Client: My target is the C-type lectin domain of human CD209, a sugar-binding immune receptor.

Target sequence: FQGNCYFMSNSQRNWHDSITACKEVGAQLVVIKSAEEQNFLQLQSSRSNRFTWMGLSDLNQEGTWQWVDGSPLLPSFKQYWNRGEPNNVGEEDCAEFSGNGWNDDKCNLAKFWICK

Starting minibinder, 81 residues: QRRAILRASINVADPGGLPEPVYYPTDDPEVIREQIEEIRENIEFLREMIAETTSPRKRRFLEAFLRLFRRALEEVEARLQ

Structure prediction before any mutation:
């Protein structure tokens, strides 16, 4: 299944259920590996006006963002946070595509999701 | 690997909640042909699973997933036109 295919939801689930939904199709909640991938995925979210989960959270260690494959958020990718984001204040949060950049939000909120 | 995981996990999925497969857009004909071959392989895999299953719920899930991949095939094939 897994070449360069993305799976893009048309329904909404919380972050943990989005992980499960991706596993059900043999994929993973998206981990962004390049600027090109970020630009493509951000545009899909922006054009559809959909707040969309990606595979990034600080659930393992508050304030430390990590992808669901265990890799760290590289410093070069921090530019994609929207101004003032992440804005968490001691609560565990998950990352979403929102407009032209990333926001953090409560992981139990329902949003669209993207797998790869 | 992922085919084995998919085979194991299909039993629980709600067909109405399936995410749509989307292939990265490109103008390179060689990459488009590779995407088409991958989609056709996935379609054949899904057909094999449909033929093997005796569960009506699993069959409905697989058939829904098959329809999504057929739509993806049409979209990607159109790029060669």
């Amino acid at each position: 299944f897994q070449g360069n295919c993305y799976f893009m939801s048309n329904s909404q689930r919380n972050w943990h259920d989005s992980i499960t939904a991706c596993k059900e199709v043999g994929a993973q909640l998206v981990v962004i590996k390049s600027a090109e991938e970020q630009n493509f995925l951000q545009l899909q979210s922006s054009r559809s006006n959909r707040f969309t989960w990606m595979g990034l959270s600080d659930l393992n260690q508050e304030g430390t963002w990590q992808w669901v494959d265990g890799s760290p958020l590289l410093p070069s990718f921090k530019q994609y946070w929207n101004r003032g984001e992440p804005n968490n204040v001691g609560e565990e949060d998950c990352a979403e595509f929102s407009g032209n950049g990333w926001n953090d939000d409560k992981c139990n909120l329902a949003k669209f999701w993207i797998c790869k | 690997q992922r085919r084995a995981i998919l085979r194991a996990s299909i039993n629980v999925a709600d067909p109405g909640g399936l995410p749509e497969p989307v292939y990265y857009p490109t103008d390179d004909p060689e990459v488009i042909r590779e995407q088409i071959e991958e989609i056709r392989e996935n379609i054949e895999f899904l057909r094999e699973m449909i033929a093997e299953t005796t569960s009506p719920r699993k069959r409905r899930f697989l058939e829904a997933f098959l329809r999504l991949f057929r739509r993806a095939l049409e979209e990607v094939e159109a790029r060669l036109q």

What is the site like?

Consultant: It includes a target strand carrying Y6, F7 and M8, helical residues E24, V25 and F40, and neighboring loops. All structures and outcomes here come from computation, with no experimental measurement behind them. Each step is compared with the incumbent, the best design so far, which initially has no reliably predicted binding position.

Client: What does changing the binder's D to E at position 14 do?

Consultant: Predicted affinity is lower. This loop replacement keeps the charge and lengthens the side chain, but neither version is placed reliably enough to explain the loss.

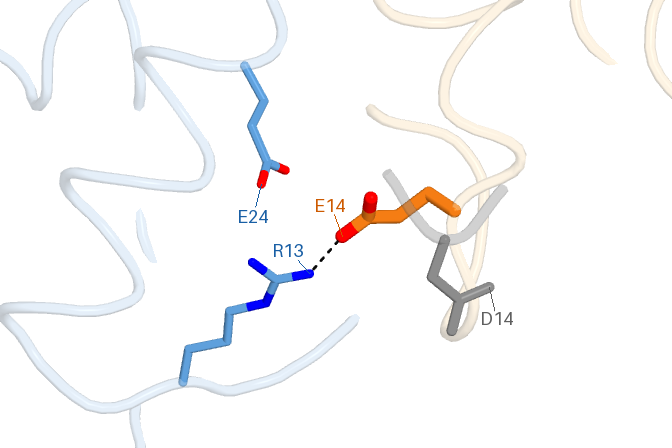
D to E at position 14 is shown with target R13 and E24, with the old side chain gray, the new orange and target residues blue. The close-ups each come from a single predicted structure, whose polar contacts are dashed; the discussion ignores those that don't recur across predictions.

Client: What about S to I at position 9, P to K at position 21 and Y to M at position 24 together?

Consultant: They are expected to hurt. Two lie in loops and position 21 in the strand. The docking stays uncertain, and no single replacement can be blamed.

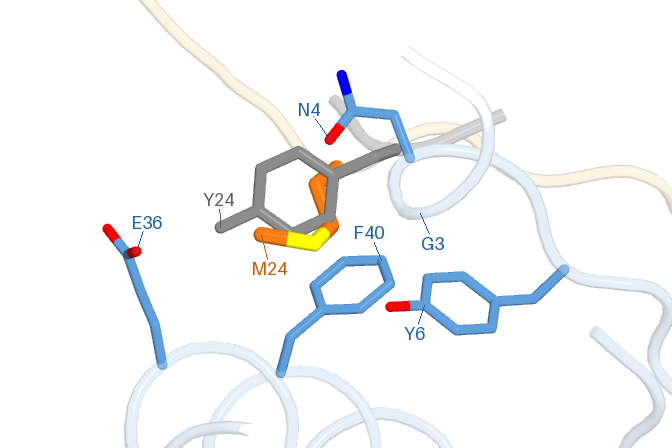
Y to M at position 24 appears with target G3, N4, Y6, E36 and F40.

Client: And P to L at position 21 alone?

Consultant: It is predicted to impair binding. Leucine is hydrophobic but lacks proline's backbone constraint, which may matter; there are no dependable contacts to consult.

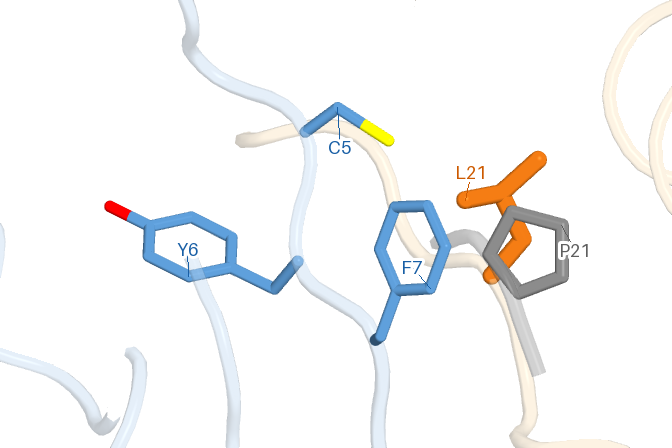
P to L at position 21 appears with target C5, Y6 and F7.

Client: How about P to V at position 21?

Consultant: Predicted affinity is again lower. Valine generally suits strands, yet it yields no settled placement either, so the starting design stays.

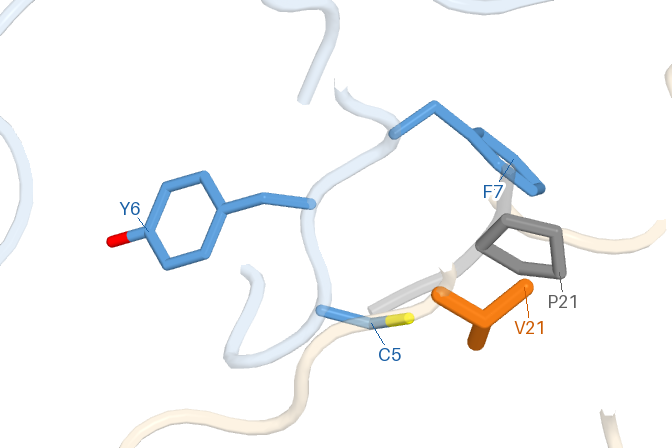
P to V at position 21 is drawn with target C5, Y6 and F7.

Client: What happens with L to M at position 46?

Consultant: It is predicted to stabilize the complex and enters the incumbent. The binder now docks credibly, although M46, in its second helix, makes no persistent target contact. The effect may be indirect, perhaps through the binder's internal packing.

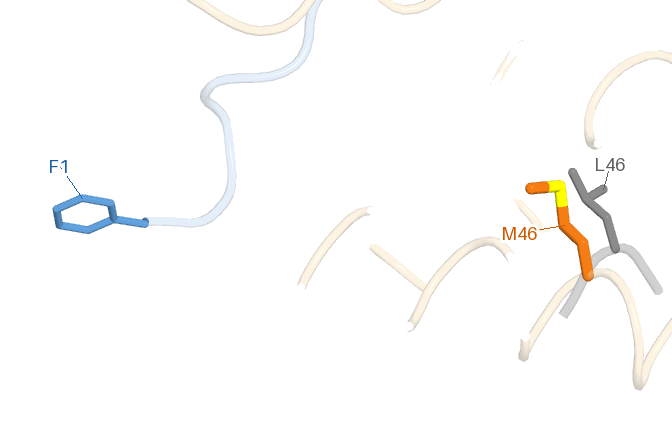
L to M at position 46 appears with target F1.

Client: What about V to Q at position 12, D to E at position 14 and L to M at position 68?

Consultant: Together they are predicted to be severely damaging. Binder V12 rests against target E24 in the incumbent, while D14 and the third helix's L68 have no lasting target contacts. The variant loses its defined placement, and the three effects cannot be separated.

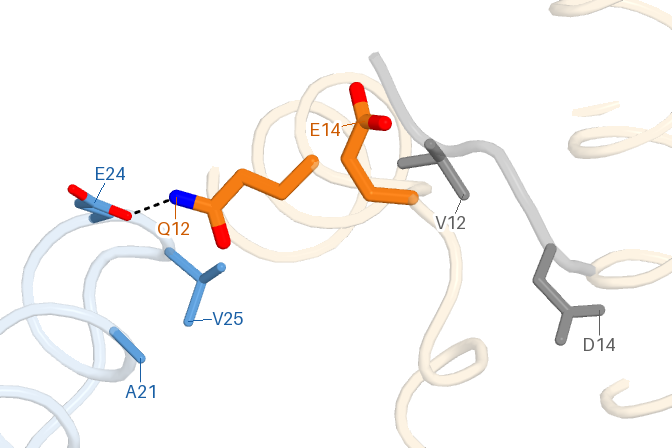
V to Q at position 12 and D to E at position 14 are overlaid with target A21, E24 and V25.

Client: And A to H at position 4?

Consultant: That is expected to hurt. Binder A4, in the first helix, sits against target G26; with histidine, docking becomes uncertain. The ring may be too bulky so near the target backbone.

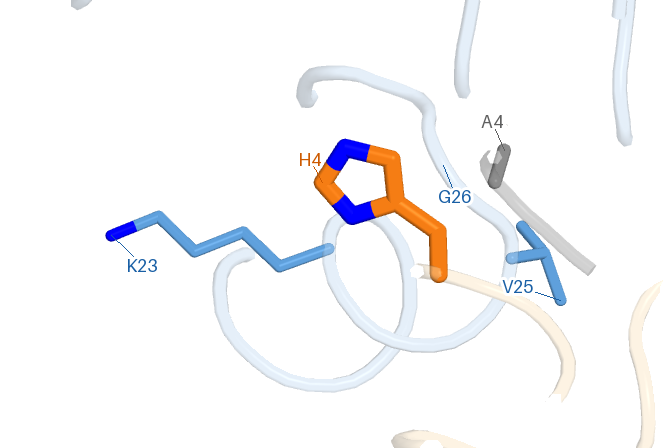
A to H at position 4 is overlaid with target K23, V25 and G26.

Client: How does R to H at position 2 fare?

Consultant: It is predicted to be tolerated, without gain, so arginine stays. Neither side chain engages the target consistently. Binder R7 gains a hydrogen bond to the target's K23 backbone and contact with its G26, and binder N11 meets target E24, but binder F65 leaves target V25.

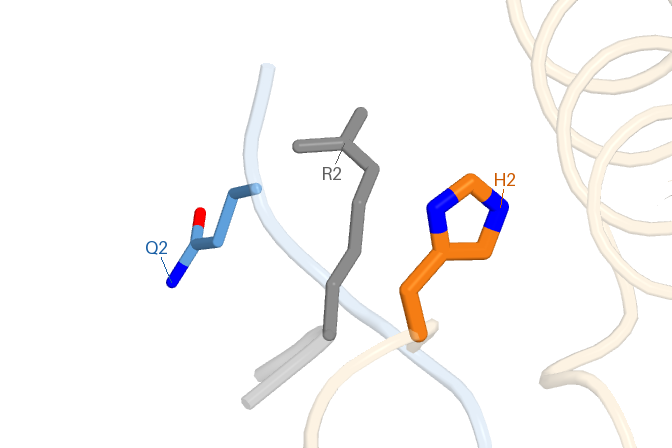
R to H at position 2 appears with target Q2.

Client: What about I to Y at position 5?

Consultant: Predicted affinity is essentially unchanged, and the incumbent stands. Unlike isoleucine, tyrosine reaches target F7, while binder I10, Y23 and Y24 gain contacts with target E24, G3 and F1, respectively. Losses may offset this: binder A4 leaves target G26, and binder Y24 loses its backbone hydrogen bond with target N4.

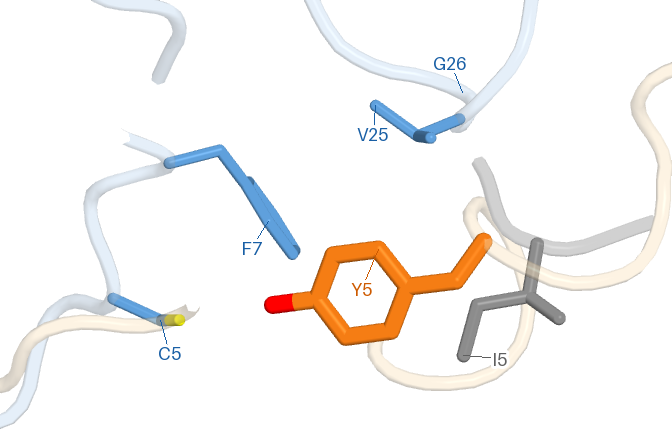
I to Y at position 5 appears with target C5, F7, V25 and G26.

Client: And P to F at position 21?

Consultant: It is predicted to destabilize the complex greatly. Binder P21 lies against target F7, whereas phenylalanine leaves no convincing arrangement. Since leucine and valine also lose, proline's compact, rigid ring probably matters more than hydrophobicity alone.

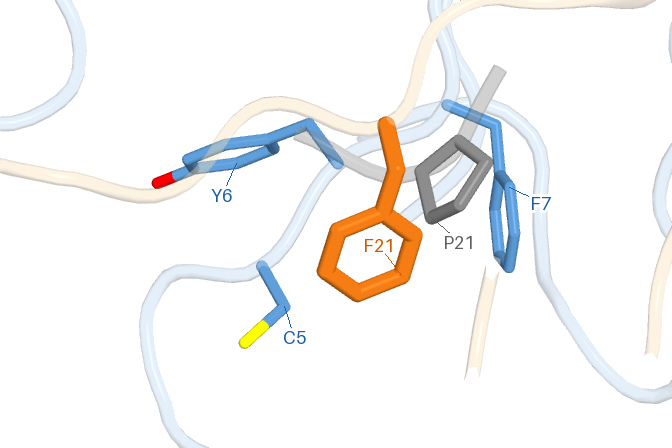
P to F at position 21 is drawn with target C5, Y6 and F7.

Client: What of I to R at position 5, V to Q at position 12 and D to E at position 14?

Consultant: This set is predicted to improve binding, and all three carry forward. Where isoleucine has no regular partner, binder R5 hydrogen-bonds to the target's G26 backbone; arginine is a long donor well suited to reaching carbonyls. Binder Q12 only grazes target E24, against which V12 packs, and E14 brushes it too. Binder R2 gains contact with target Q2 and G26, while binder A4 leaves G26. The new hydrogen bond plausibly contributes, but no variant isolates it.

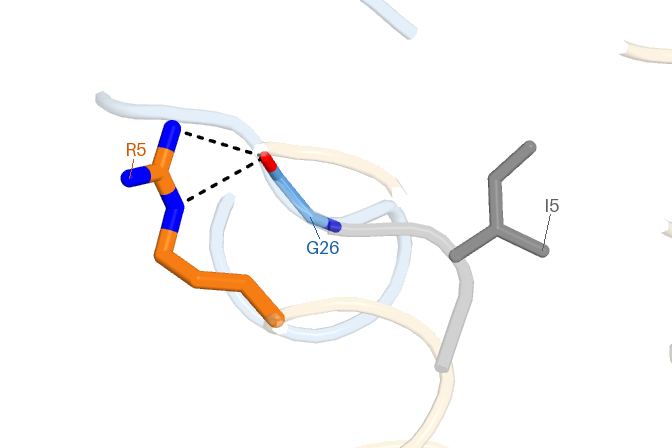
I to R at position 5 is overlaid with target G26.

Client: And G to T at position 17?

Consultant: Predicted affinity is higher, so it is kept. Glycine skims target S11 and W113; threonine also brushes target R13, and binder N11 gains a hydrogen bond to the target's E24 backbone. With such light contacts, threonine may act by restraining the loop.

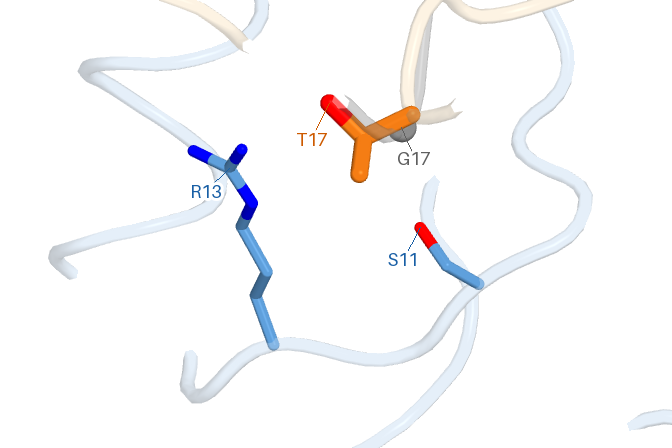
G to T at position 17 appears with target S11 and R13.

Client: How about Y to E at position 24?

Consultant: It is predicted to be about neutral and is not adopted. Both side chains lean on target F40. Binder R2 gains hydrogen bonds to the target backbone at Q2 and G3, perhaps balancing the loss of binder N11's bond to target E24.

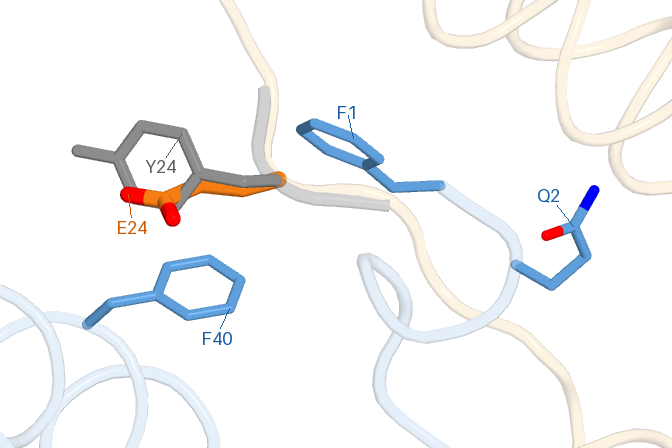
Y to E at position 24 appears with target F1, Q2 and F40.

Client: What about R to P at position 5, N to R at position 11 and T to G at position 17?

Consultant: Predicted affinity is far lower. These remove the side chains bonding to the target's G26 and E24 backbones, plus threonine's light contacts, and no trustworthy docking remains. Proline may also distort the first helix and glycine loosen the loop, but their shares are unknown.

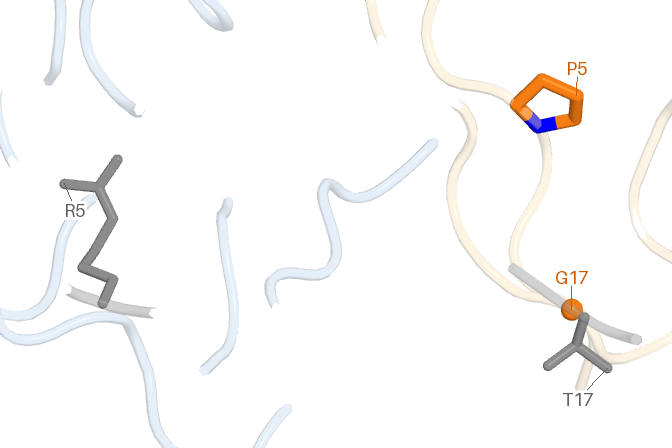
R to P at position 5 and T to G at position 17 are overlaid, with no target residue near enough to draw.

Client: And Y to V at position 24?

Consultant: It is predicted to be advantageous and joins the incumbent. Valine retains tyrosine's contact with target F40 and adds target F1 and Y6. A compact nonpolar group apparently fits among these aromatic rings better than bulky tyrosine or charged glutamate.

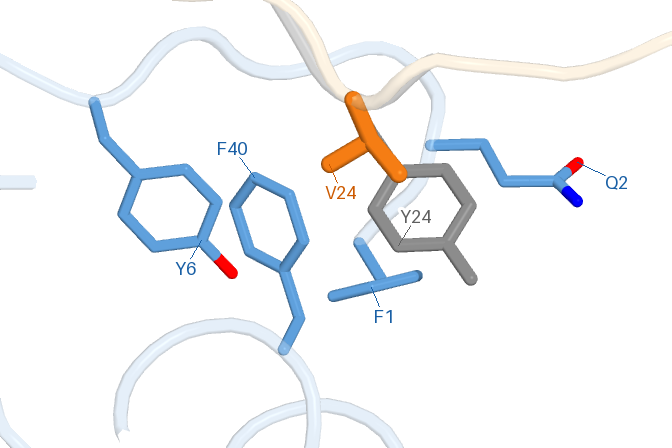
Y to V at position 24 appears with target F1, Q2, Y6 and F40.

Client: What does Y to V at position 23 do?

Consultant: It is expected to hurt badly. Binder Y23, on the strand, presses against target C5; with valine, the binder has no clear placement. The shorter side chain may fail to cover that surface.

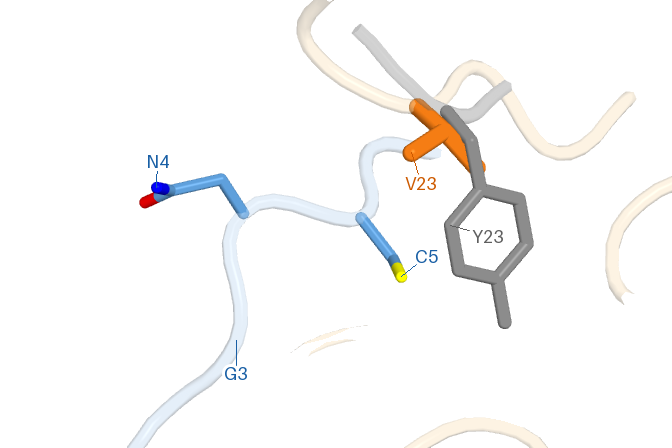
Y to V at position 23 appears with target G3, N4 and C5.

Client: How about R to F at position 2?

Consultant: It is predicted to impair binding. Binder R2 now contacts target F7 and G26 and hydrogen-bonds to the target's V25 backbone. Phenylalanine, whose ring cannot donate that bond, keeps only F7. Binder N11 and A13 also lose bonds to target E24, and binder V31 leaves target Q2. New contacts from binder S9, T17 and V24 to target K23, S11 and N4 apparently cannot compensate.

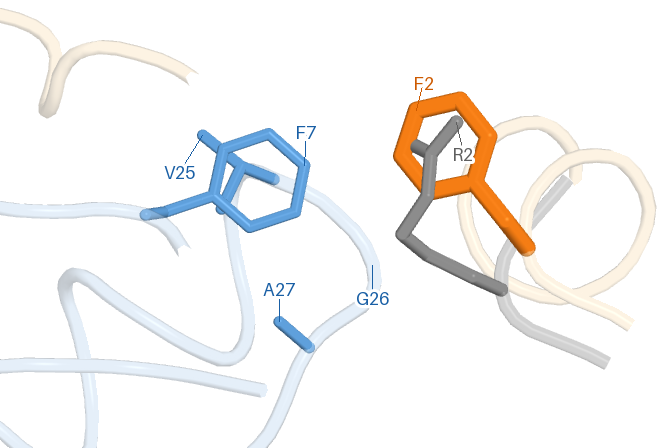
R to F at position 2 appears with target F7, V25, G26 and A27.

Client: And Q to T at position 35?

Consultant: Predicted affinity is much lower. Binder Q35 reaches from the second helix to hydrogen-bond with the target's Q2 backbone. Threonine is polar but probably too short, and the docking becomes unreliable.

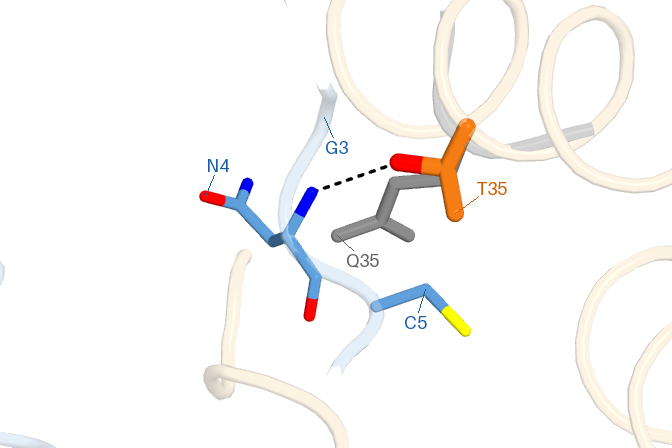
Q to T at position 35 is overlaid with target G3, N4 and C5.

Client: Which design is best overall?

Consultant: The incumbent carrying R5, Q12, E14, T17, V24 and M46. Its predicted affinity is far higher than the start's, with moderate confidence in the modelled interface.

Final sequence: QRRARLRASINQAEPGTLPEPVYVPTDDPEVIREQIEEIRENIEFMREMIAETTSPRKRRFLEAFLRLFRRALEEVEARLQ

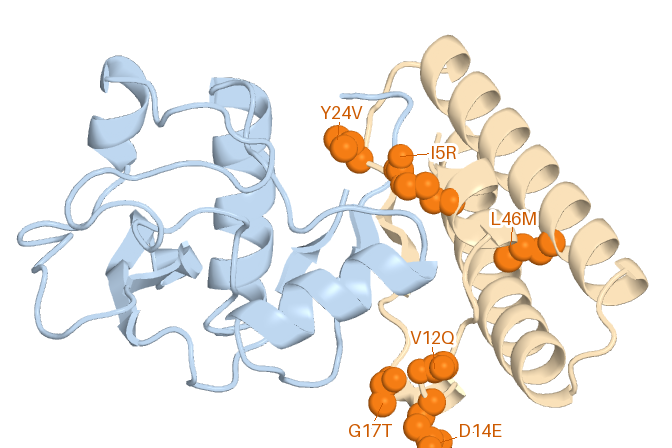
The whole complex shows the target pale blue and the binder pale orange, with side chains differing from the start as orange spheres.

Client: What does this target want from a binder?

Consultant: The predictions favor a binder strand whose E20 and V22 backbones pair with target M8 and Y6, surrounded by hydrophobic packing. Binder L6, P19, P21, F65 and F69 cover the target's F7 and V25 patch, binder Y23 covers target C5, and binder V24 and P25 meet target F40, with compact valine reaching the neighboring aromatics too.

Around these, they favor polar side chains that reach the target backbone: binder R2, R5, N11 and Q35 bond to target V25, G26, E24 and Q2, respectively. Binder T17 and M46 are expected to help despite little or no direct contact. The predictions argue against replacing proline at 21, shortening the side chains at 23 or 35, and placing histidine at 4 or phenylalanine at 2.